# Optimizing a nanobody against a Burkholderiales Yx(FWY)xxD-motif lipoprotein

The target is a lipoprotein with a Yx(FWY)xxD motif, from Burkholderiales.

Target sequence: MKQSTFAAAFALSFFAAVAAQAQPVMRDGVLADAAGRTLYTFDKDAPGKSNCTGGCLAAWPAYIAKADAAATGEFGLIADTRQWTMNGKPLYYYGGDAKPGDRSGDGQGGVWHAVTSRPVANARPTAKPGGPNPDY

Starting nanobody, numbered straight along the chain like the target: QVQLVESGGGLVQAGGSLRLSCAASGSIASINVMGWYRQAPGKQRELVAAISNLGKIVYADSVKGRFTISRDNAKNTVYLQMNSLKPGDTAVYYCNLEFFENKELYAYWGQGTQVTVSS

Predicted starting complex, target first:
């Protein structure tokens, strides 16, 4: 009798590990990708909307999810670009970081920030008070 | 306080090449992006290519493989080599310089240079 049940259990373990690599992680006090590259937020963004477009991306590349990544907890995806968000805030790399662990983009221009505190899951206040505003 | 001086443009047959250049002078933050946007009549201005002072590059999909952007940081000068030009590349090309400083975006534009590609 062949040992077919052995292979099925092994495959499930691999899927769990791959899913864990798909989202940002805290590493050495900053939010980073699976390789340890620091991620940043941009103060001029709106919830779920990147305003670092065009040439801006040459200095601050968008952190784009792999095709098979799915939103999970505080981390979401912008629908058309698949850029990762944290609590609705789009995430970016900094082109001046040379290696994992670099965080030289923090404070740049007064509008770029490394994420140094663990995010709380976005509660989405869908019953917001009246008036148009960019709060989420 | 920032000045952008563009050169290069002109009329060329389809399949031909042109090289644009743009020199920036003035008070410029150390982290900045230079590049080229274009605008055809009746259309919105669109990104063509951009390069940071750190060497990172973005291209529009429509020009990848045909256009090459490069930069001389010592001269604050950006170049756009445009090969295999098509009539659809006809537009006014604008040099652009952008940087963030003191929580503000500073954006500067050249006067524009006409590129016309005849069929």
């Amino acid at each position: 009798m062949k040992q077919s049940t052995f292979a099925a259990a092994f495959a499930l373990s691999f899927f769990a590990a791959v899913a864990a690599q798909a989202q940002p992680v805290m590493r050495d006090g900053v939010l980073a990708d699976a390789a340890g590259r620091t991620l940043y937020t941009f103060d001029k963004d709106a919830p779920g909307k990147s305003n670092c477009t065009g040439g801006c991306l040459a200095a601050w590349p968008a952190y784009i999810a792999k095709a098979d990544a799915a939103a999970t907890g505080e981390f979401g995806l912008i629908a058309d670009t698949r850029q990762w968000t944290m609590n609705g805030k789009p995430l970016y790399y900094y082109g001046g970081d040379a290696k994992p662990g670099d965080r030289s983009g923090d404070g740049q221009g007064g509008v770029w920030h490394a994420v140094t505190s663990r995010p709380v899951a976005n509660a989405r206040p869908t019953a917001k008070p009246g008036g148009p505003n960019p709060d989420y | 306080q920032v000045q952008l001086v563009e050169s290069g443009g002109g009329l060329v047959q389809a399949g031909g090449s042109l090289r644009l250049s743009c020199a920036a002078s003035g008070s410029i933050a150390s982290i900045n992006v230079m590049g080229w946007y274009r605008q055809a009549p009746g259309k919105q201005r669109e990104l063509v290519a951009a390069i940071s002072n750190l060497g990172k590059i973005v291209y529009a999909d429509s020009v990848k493989g045909r256009f090459t952007i490069s930069r001389d940081n010592a001269k604050n000068t950006v170049y756009l080599q445009m090969n295999s030009l098509k009539p659809g590349d006809t537009a006014v090309y604008y040099c652009n310089l952008e940087f963030f400083e003191n929580k503000e975006l500073y954006a500067y534009w050249g006067q524009g240079t006409q590129v016309t590609v005849s069929s």

The complexes and the binding outcomes described here all came from a structure prediction model; none of them was measured.

## 1. I31E and S52Q

This round made two mutations in the starting design, our first parent. I31, in CDR1, only grazed the target's Y94 and Q108. S52, in CDR2, sat against the target's A59.

The pair scored far below the parent, which stayed as it was. On paper the contacts looked fine: E31 formed a hydrogen bond to Y94 and rested on Q108, while Q52 still touched A59. The binder's V58, however, lost its contact with the target's L57. Either the new negative charge at 31 or the extra bulk at 52 could be the cause, and the round can't separate them.

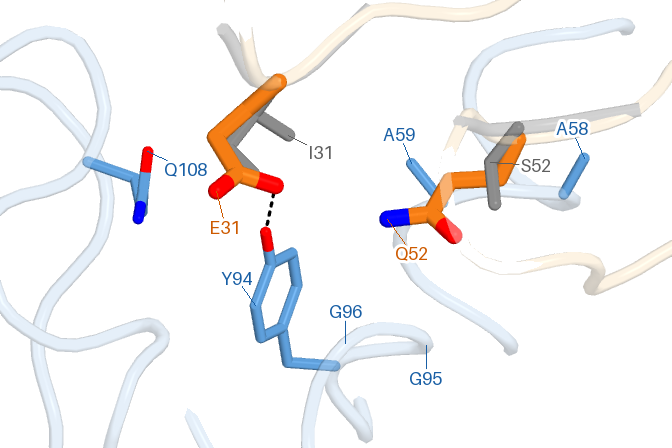
Close-up of I31E and S52Q near target residues A58, A59, Y94, G95, G96 and Q108, with the old side chains in gray, the new ones in orange and the target's in blue. Here and below, any dashes link polar atoms that lie close in one sampled model; the description keeps to bonds found in a majority of the models.

## 2. V58Y

V58 sits in CDR2, where its small apolar side chain lay against L57 and A58 on the target. This mutation swapped it for a much larger aromatic residue with a hydroxyl group.

V58Y is expected to hurt badly, so the parent kept its valine. The model gave no trustworthy placement for the variant, which means there are no new contacts to interpret. A likely reason is size: tyrosine may simply be too big for the space valine filled.

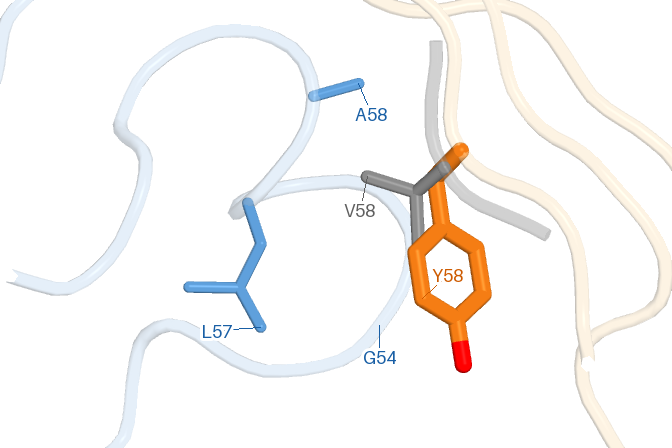
Close-up of V58Y near target residues G54, L57 and A58.

## 3. V58T

The same CDR2 position was tried again, this time with threonine. Threonine is close to valine in size but carries a hydroxyl group, so this swap mostly tested polarity against the target's L57 and A58.

The variant scored far below the parent, and V58 stayed. Again the predicted complex was too uncertain for its contacts to be read. Since the size hardly changed, the probable cost was putting a polar group where an apolar one had faced leucine and alanine.

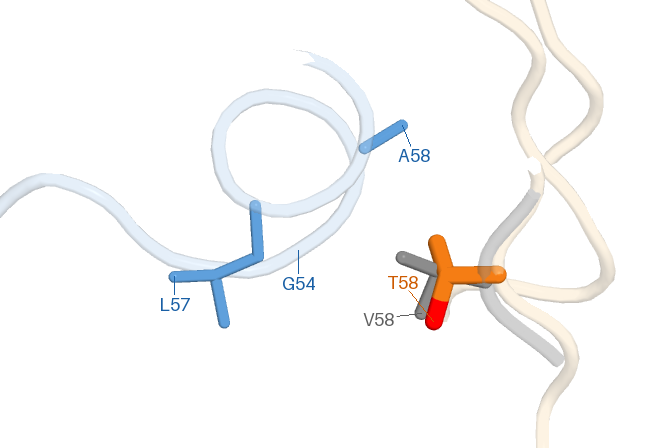
Close-up of V58T near target residues G54, L57 and A58.

## 4. F100H

F100, in CDR3, had one of the widest contacts in the parent: its ring lay against F42, C56, V111 and W112 of the target. Histidine keeps a ring, but a smaller and more polar one.

This mutation is expected to hurt a great deal, and the parent was unchanged. No reliable arrangement of the complex came out, so the contacts can't tell us what failed. One inference is that a polar ring is a poor substitute for phenylalanine's apolar one beside these target residues.

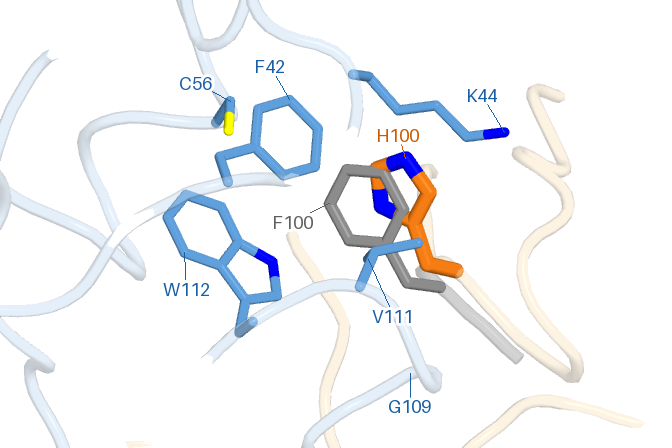
Close-up of F100H near target residues F42, K44, C56, G109, V111 and W112.

## 5. A50D and K56N

Both mutations fell in CDR2. A50 was a small residue resting on the target's G55, and K56 reached G95. The first change added a negative charge; the second removed a positive one and shortened the side chain.

Together they scored far below the parent, which kept A50 and K56. The model was not confident in how this variant docked, so neither new side chain has contacts worth describing. The acid placed in a close-fitting apolar spot is a plausible culprit, but K56N came with it and may share the blame.

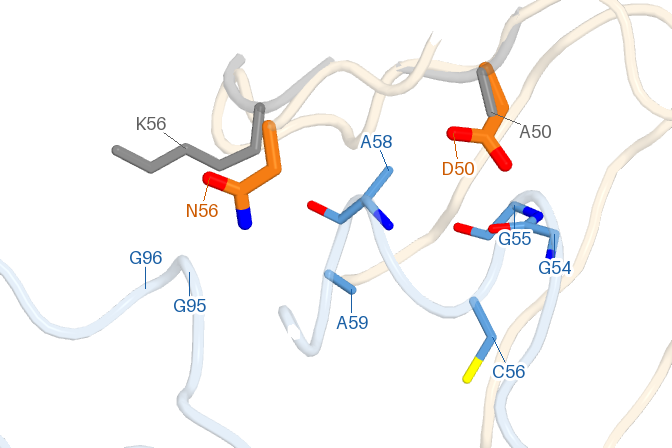
Close-up of A50D and K56N, laid onto the earlier design's pose, near target residues G54, G55, C56, A58, A59, G95 and G96.

## 6. V58I

Back at position 58, valine was replaced by isoleucine, which adds one carbon and stays entirely apolar. The parent's V58 was still touching the target's L57 and A58.

V58I is expected to help, and it was carried forward into the parent. I58 met the same two target residues, L57 and A58, as valine had. The likely gain is a little more apolar surface against them, without the polarity of threonine or the bulk of tyrosine.

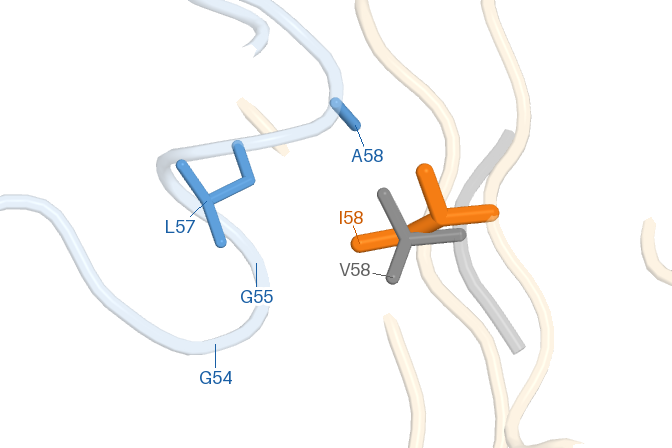
Close-up of V58I near target residues G54, G55, L57 and A58.

## 7. F100Y

This round returned to F100 in CDR3, still set against the target's F42, C56, V111 and W112. Tyrosine keeps the aromatic ring and adds a single hydroxyl group.

The variant scored below the parent, a clear drop though not a collapse, and F100 was retained. Y100 still touched F42 and V111, but it lost C56 and W112 and picked up K44 and G109 instead. The hydroxyl probably sat poorly among the apolar neighbors, shifting the ring away from part of its old site.

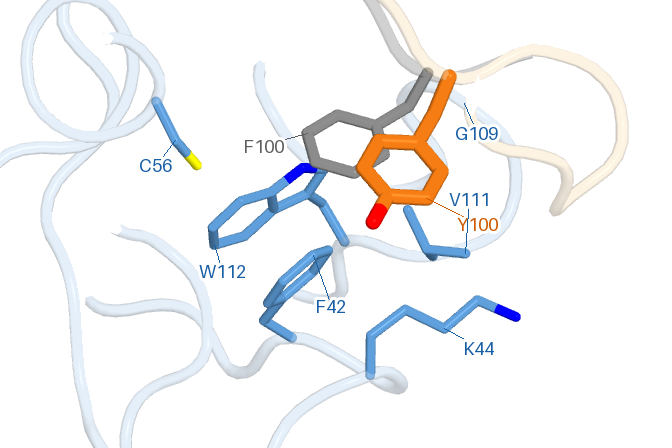
Close-up of F100Y near target residues F42, K44, C56, G109, V111 and W112.

## 8. S52K and F100Y

F100Y was tried again in the same parent, now alongside S52K in CDR2. S52 was the small residue against the target's A59, and lysine is both much longer and positively charged. F100 still had its four contacts, to F42, C56, V111 and W112.

The pair is expected to hurt severely, so neither mutation was kept. The predicted pose was too unsure to yield contacts for K52 or Y100. Because F100Y alone had cost less in this same parent, S52K probably added to the damage, perhaps through its length beside A59.

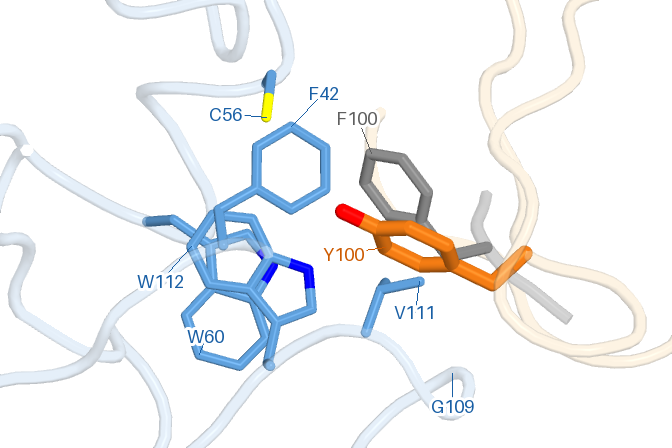
Close-up of F100Y, laid onto the earlier design's pose, near target residues F42, C56, W60, G109, V111 and W112.

## 9. K56R

K56, in CDR2, was touching only the target's G95. Arginine keeps the positive charge but has a larger head group with more ways to hydrogen-bond.

K56R scored above the parent and became part of it. R56 left G95 and formed hydrogen bonds to the backbone of the target's L57 and A58, while also resting against A58 and P61. Elsewhere, the binder's K103 lost its contact with V111. The new hydrogen bonds are the likeliest source of the gain, since the charge itself did not change.

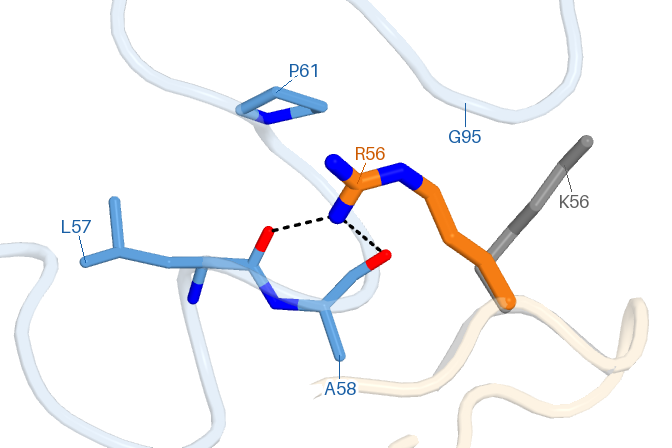
Close-up of K56R, with the old binder laid onto the new pose, near target residues L57, A58, P61 and G95.

## 10. F100N and E101D

Two neighbors in CDR3 changed at once. F100 was still against F42, C56, V111 and W112 on the target, and E101 just brushed G109. Asparagine is small and polar; aspartate is a shorter version of glutamate.

The pair scored level with the parent, which was left alone. N100 kept touching V111 and made a hydrogen bond to W112, but lost F42 and C56. D101 still only skimmed G109. The new hydrogen bond may have offset the lost apolar contact, though E101D could also have contributed.

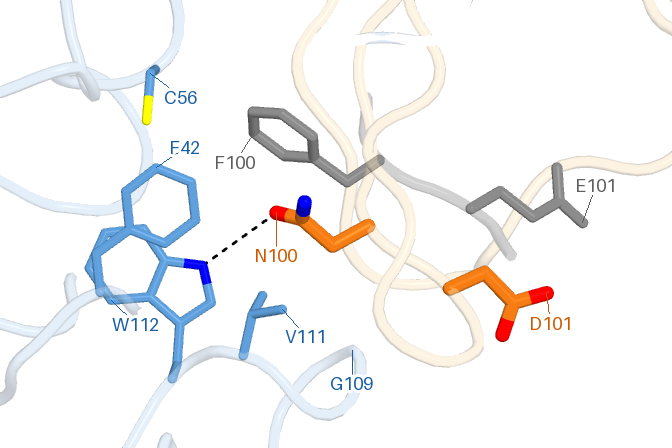
Close-up of F100N and E101D near target residues F42, C56, G109, V111 and W112.

## 11. S52V

Here S52, the CDR2 residue against the target's A59, was changed on its own. Valine is somewhat larger than serine and has no hydroxyl group.

The mutation is expected to hurt badly, and S52 stayed in the parent. There was no dependable pose from which to read V52's contacts. Apolar valine might have seemed a natural partner for alanine, so the result suggests that the spot has little room for anything larger than serine.

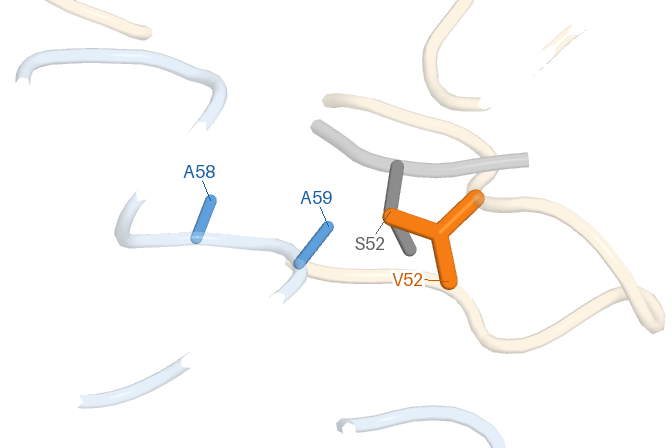
Close-up of S52V near target residues A58 and A59.

## 12. K103G

K103, in CDR3, touched the target in two ways. Its backbone hydrogen-bonded to K44 and to the backbone of G109, while it also rested against G110. Glycine removes the side chain but leaves the backbone.

This variant came out even with the parent, which kept its lysine. G103 held both backbone hydrogen bonds, to K44 and G109, and lost only the contact with G110. The lysine side chain therefore seems to add little, with the backbone doing most of the work here.

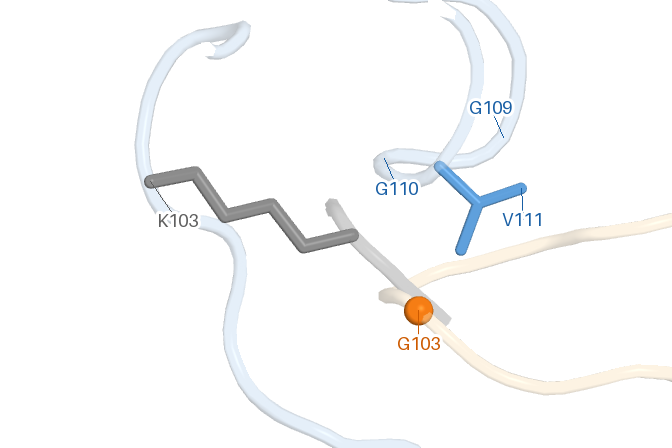
Close-up of K103G near target residues G109, G110 and V111.

## 13. I31N and E101A

I31, in CDR1, lay against Y94 and Q108 of the target, an apolar residue facing two polar ones. E101, in CDR3, barely met G109. The mutations made the first polar but uncharged and trimmed the second to a small apolar residue.

The pair scored above the parent, and both mutations were carried forward. N31 formed hydrogen bonds to Y94 and Q108, whereas A101 still had only a marginal contact with G109. The new hydrogen bonds are the more visible change, but losing the negative charge at 101 may have helped too.

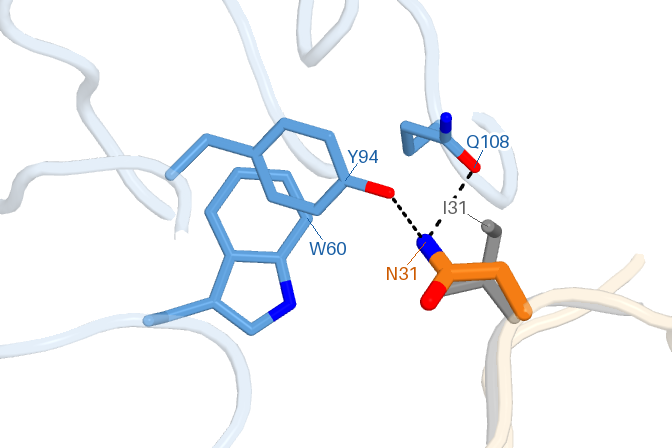
Close-up of I31N near target residues W60, Y94 and Q108.

## 14. N31S and E98R

N31 was now hydrogen-bonded to the target's Y94 and Q108; serine is a shorter polar replacement. E98, in CDR3, made only a faint contact with C56, and arginine reversed its charge and lengthened it.

The pair is expected to hurt, so the parent kept N31 and E98. S31 just grazed Y94 and Q108, without the hydrogen bonds. R98 gained contacts with G55 and Y136, including a hydrogen bond to Y136's backbone, and the binder's V33 newly touched A58. Those additions did not make up the difference; the shorter side chain at 31 is one likely cost, but E98R can't be cleared.

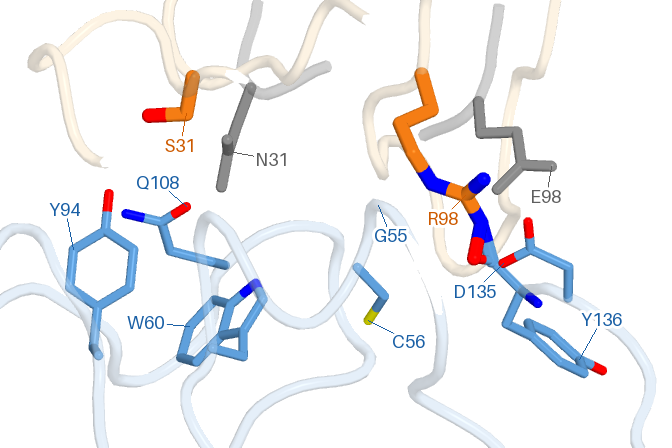
Close-up of N31S and E98R near target residues G55, C56, W60, Y94, Q108, D135 and Y136.

## 15. L54F

L54, in CDR2, was making slight contact with the target's Y94 and G96. Phenylalanine replaces it with a larger, flat aromatic ring.

L54F scored above the parent and was adopted. F54 settled firmly against Y94 and G96 and also reached A59 and G95. The probable reason is that the bigger ring covers more of this surface, where the glycines leave room and Y94 offers another aromatic ring.

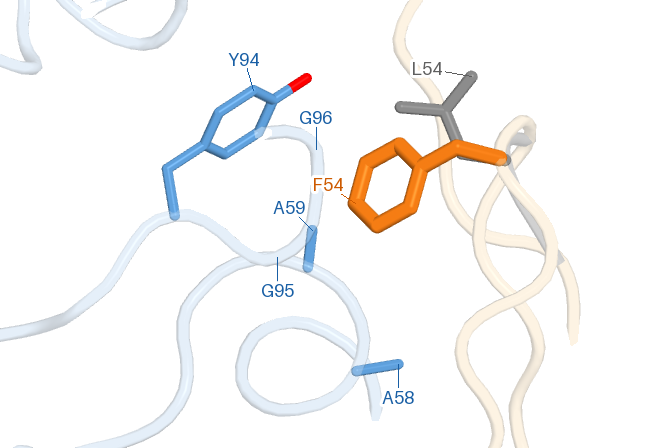
Close-up of L54F near target residues A58, A59, Y94, G95 and G96.

## 16. R56K

This mutation put lysine back at position 56 in CDR2. In the parent, R56 was hydrogen-bonded to the backbone of L57 and A58 on the target and rested against A58 and P61.

The variant scored below the parent, so R56 remained. K56 gave up those contacts and touched G95 instead, and the whole predicted pose shifted. Because the positive charge was preserved, the loss probably reflects arginine's extra hydrogen-bonding capacity, although the shift in pose may account for some of it.

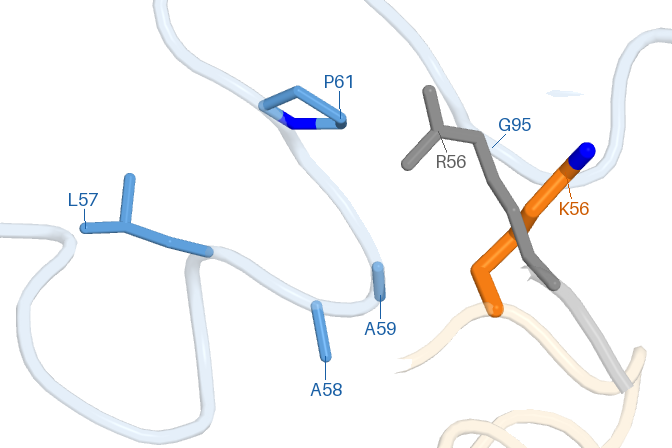
Close-up of R56K near target residues L57, A58, A59, P61 and G95.

## The final design

The best design overall was the parent from round 15, which carries I31N, L54F, K56R, V58I and E101A. It is expected to bind far better than the starting nanobody.

Final sequence: QVQLVESGGGLVQAGGSLRLSCAASGSIASNNVMGWYRQAPGKQRELVAAISNFGRIIYADSVKGRFTISRDNAKNTVYLQMNSLKPGDTAVYYCNLEFFANKELYAYWGQGTQVTVSS

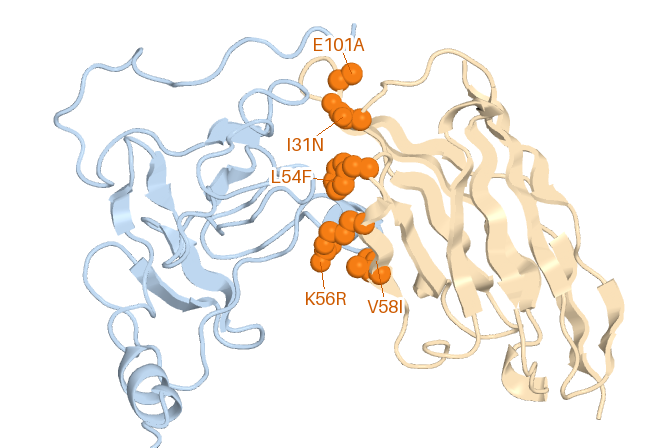
The whole final complex, with the target in pale blue, the binder in pale orange and the side chains that differ from the start shown as orange spheres.

## What this target wants from a binder

The predictions favor a CDR2 that fits closely against the target's L57 to A59 and its Y94 to G96. Position 58 wants an apolar, branched side chain of modest size: isoleucine beat valine, while threonine and tyrosine both failed badly. Position 56 wants arginine, whose hydrogen bonds to the backbone of L57 and A58 lysine did not reproduce. Position 54 favors a broad aromatic ring over leucine. Position 52 should stay small: valine alone was very costly, and glutamine and lysine appeared only in pairs that did poorly.

In CDR3, phenylalanine at 100 is the safest choice beside F42, C56, V111 and W112. Histidine and tyrosine both lost ground there, but asparagine, tested together with E101D, broke even, so the ring is not strictly required. At 103 the backbone matters more than the side chain. In the final model E104 also forms a salt bridge with the target's K44, though no mutation tested it.

In CDR1, asparagine at 31 looks suited to Y94 and Q108, with some doubt, because it arrived with E101A and its hydrogen bonds no longer appear in the final model, where it simply touches Q108.

What to avoid is extra bulk at 52, polarity at 58 and, more tentatively, acids at 31 or 50, which were tried only alongside other changes. New contacts alone are no guarantee, as rounds 1 and 14 showed.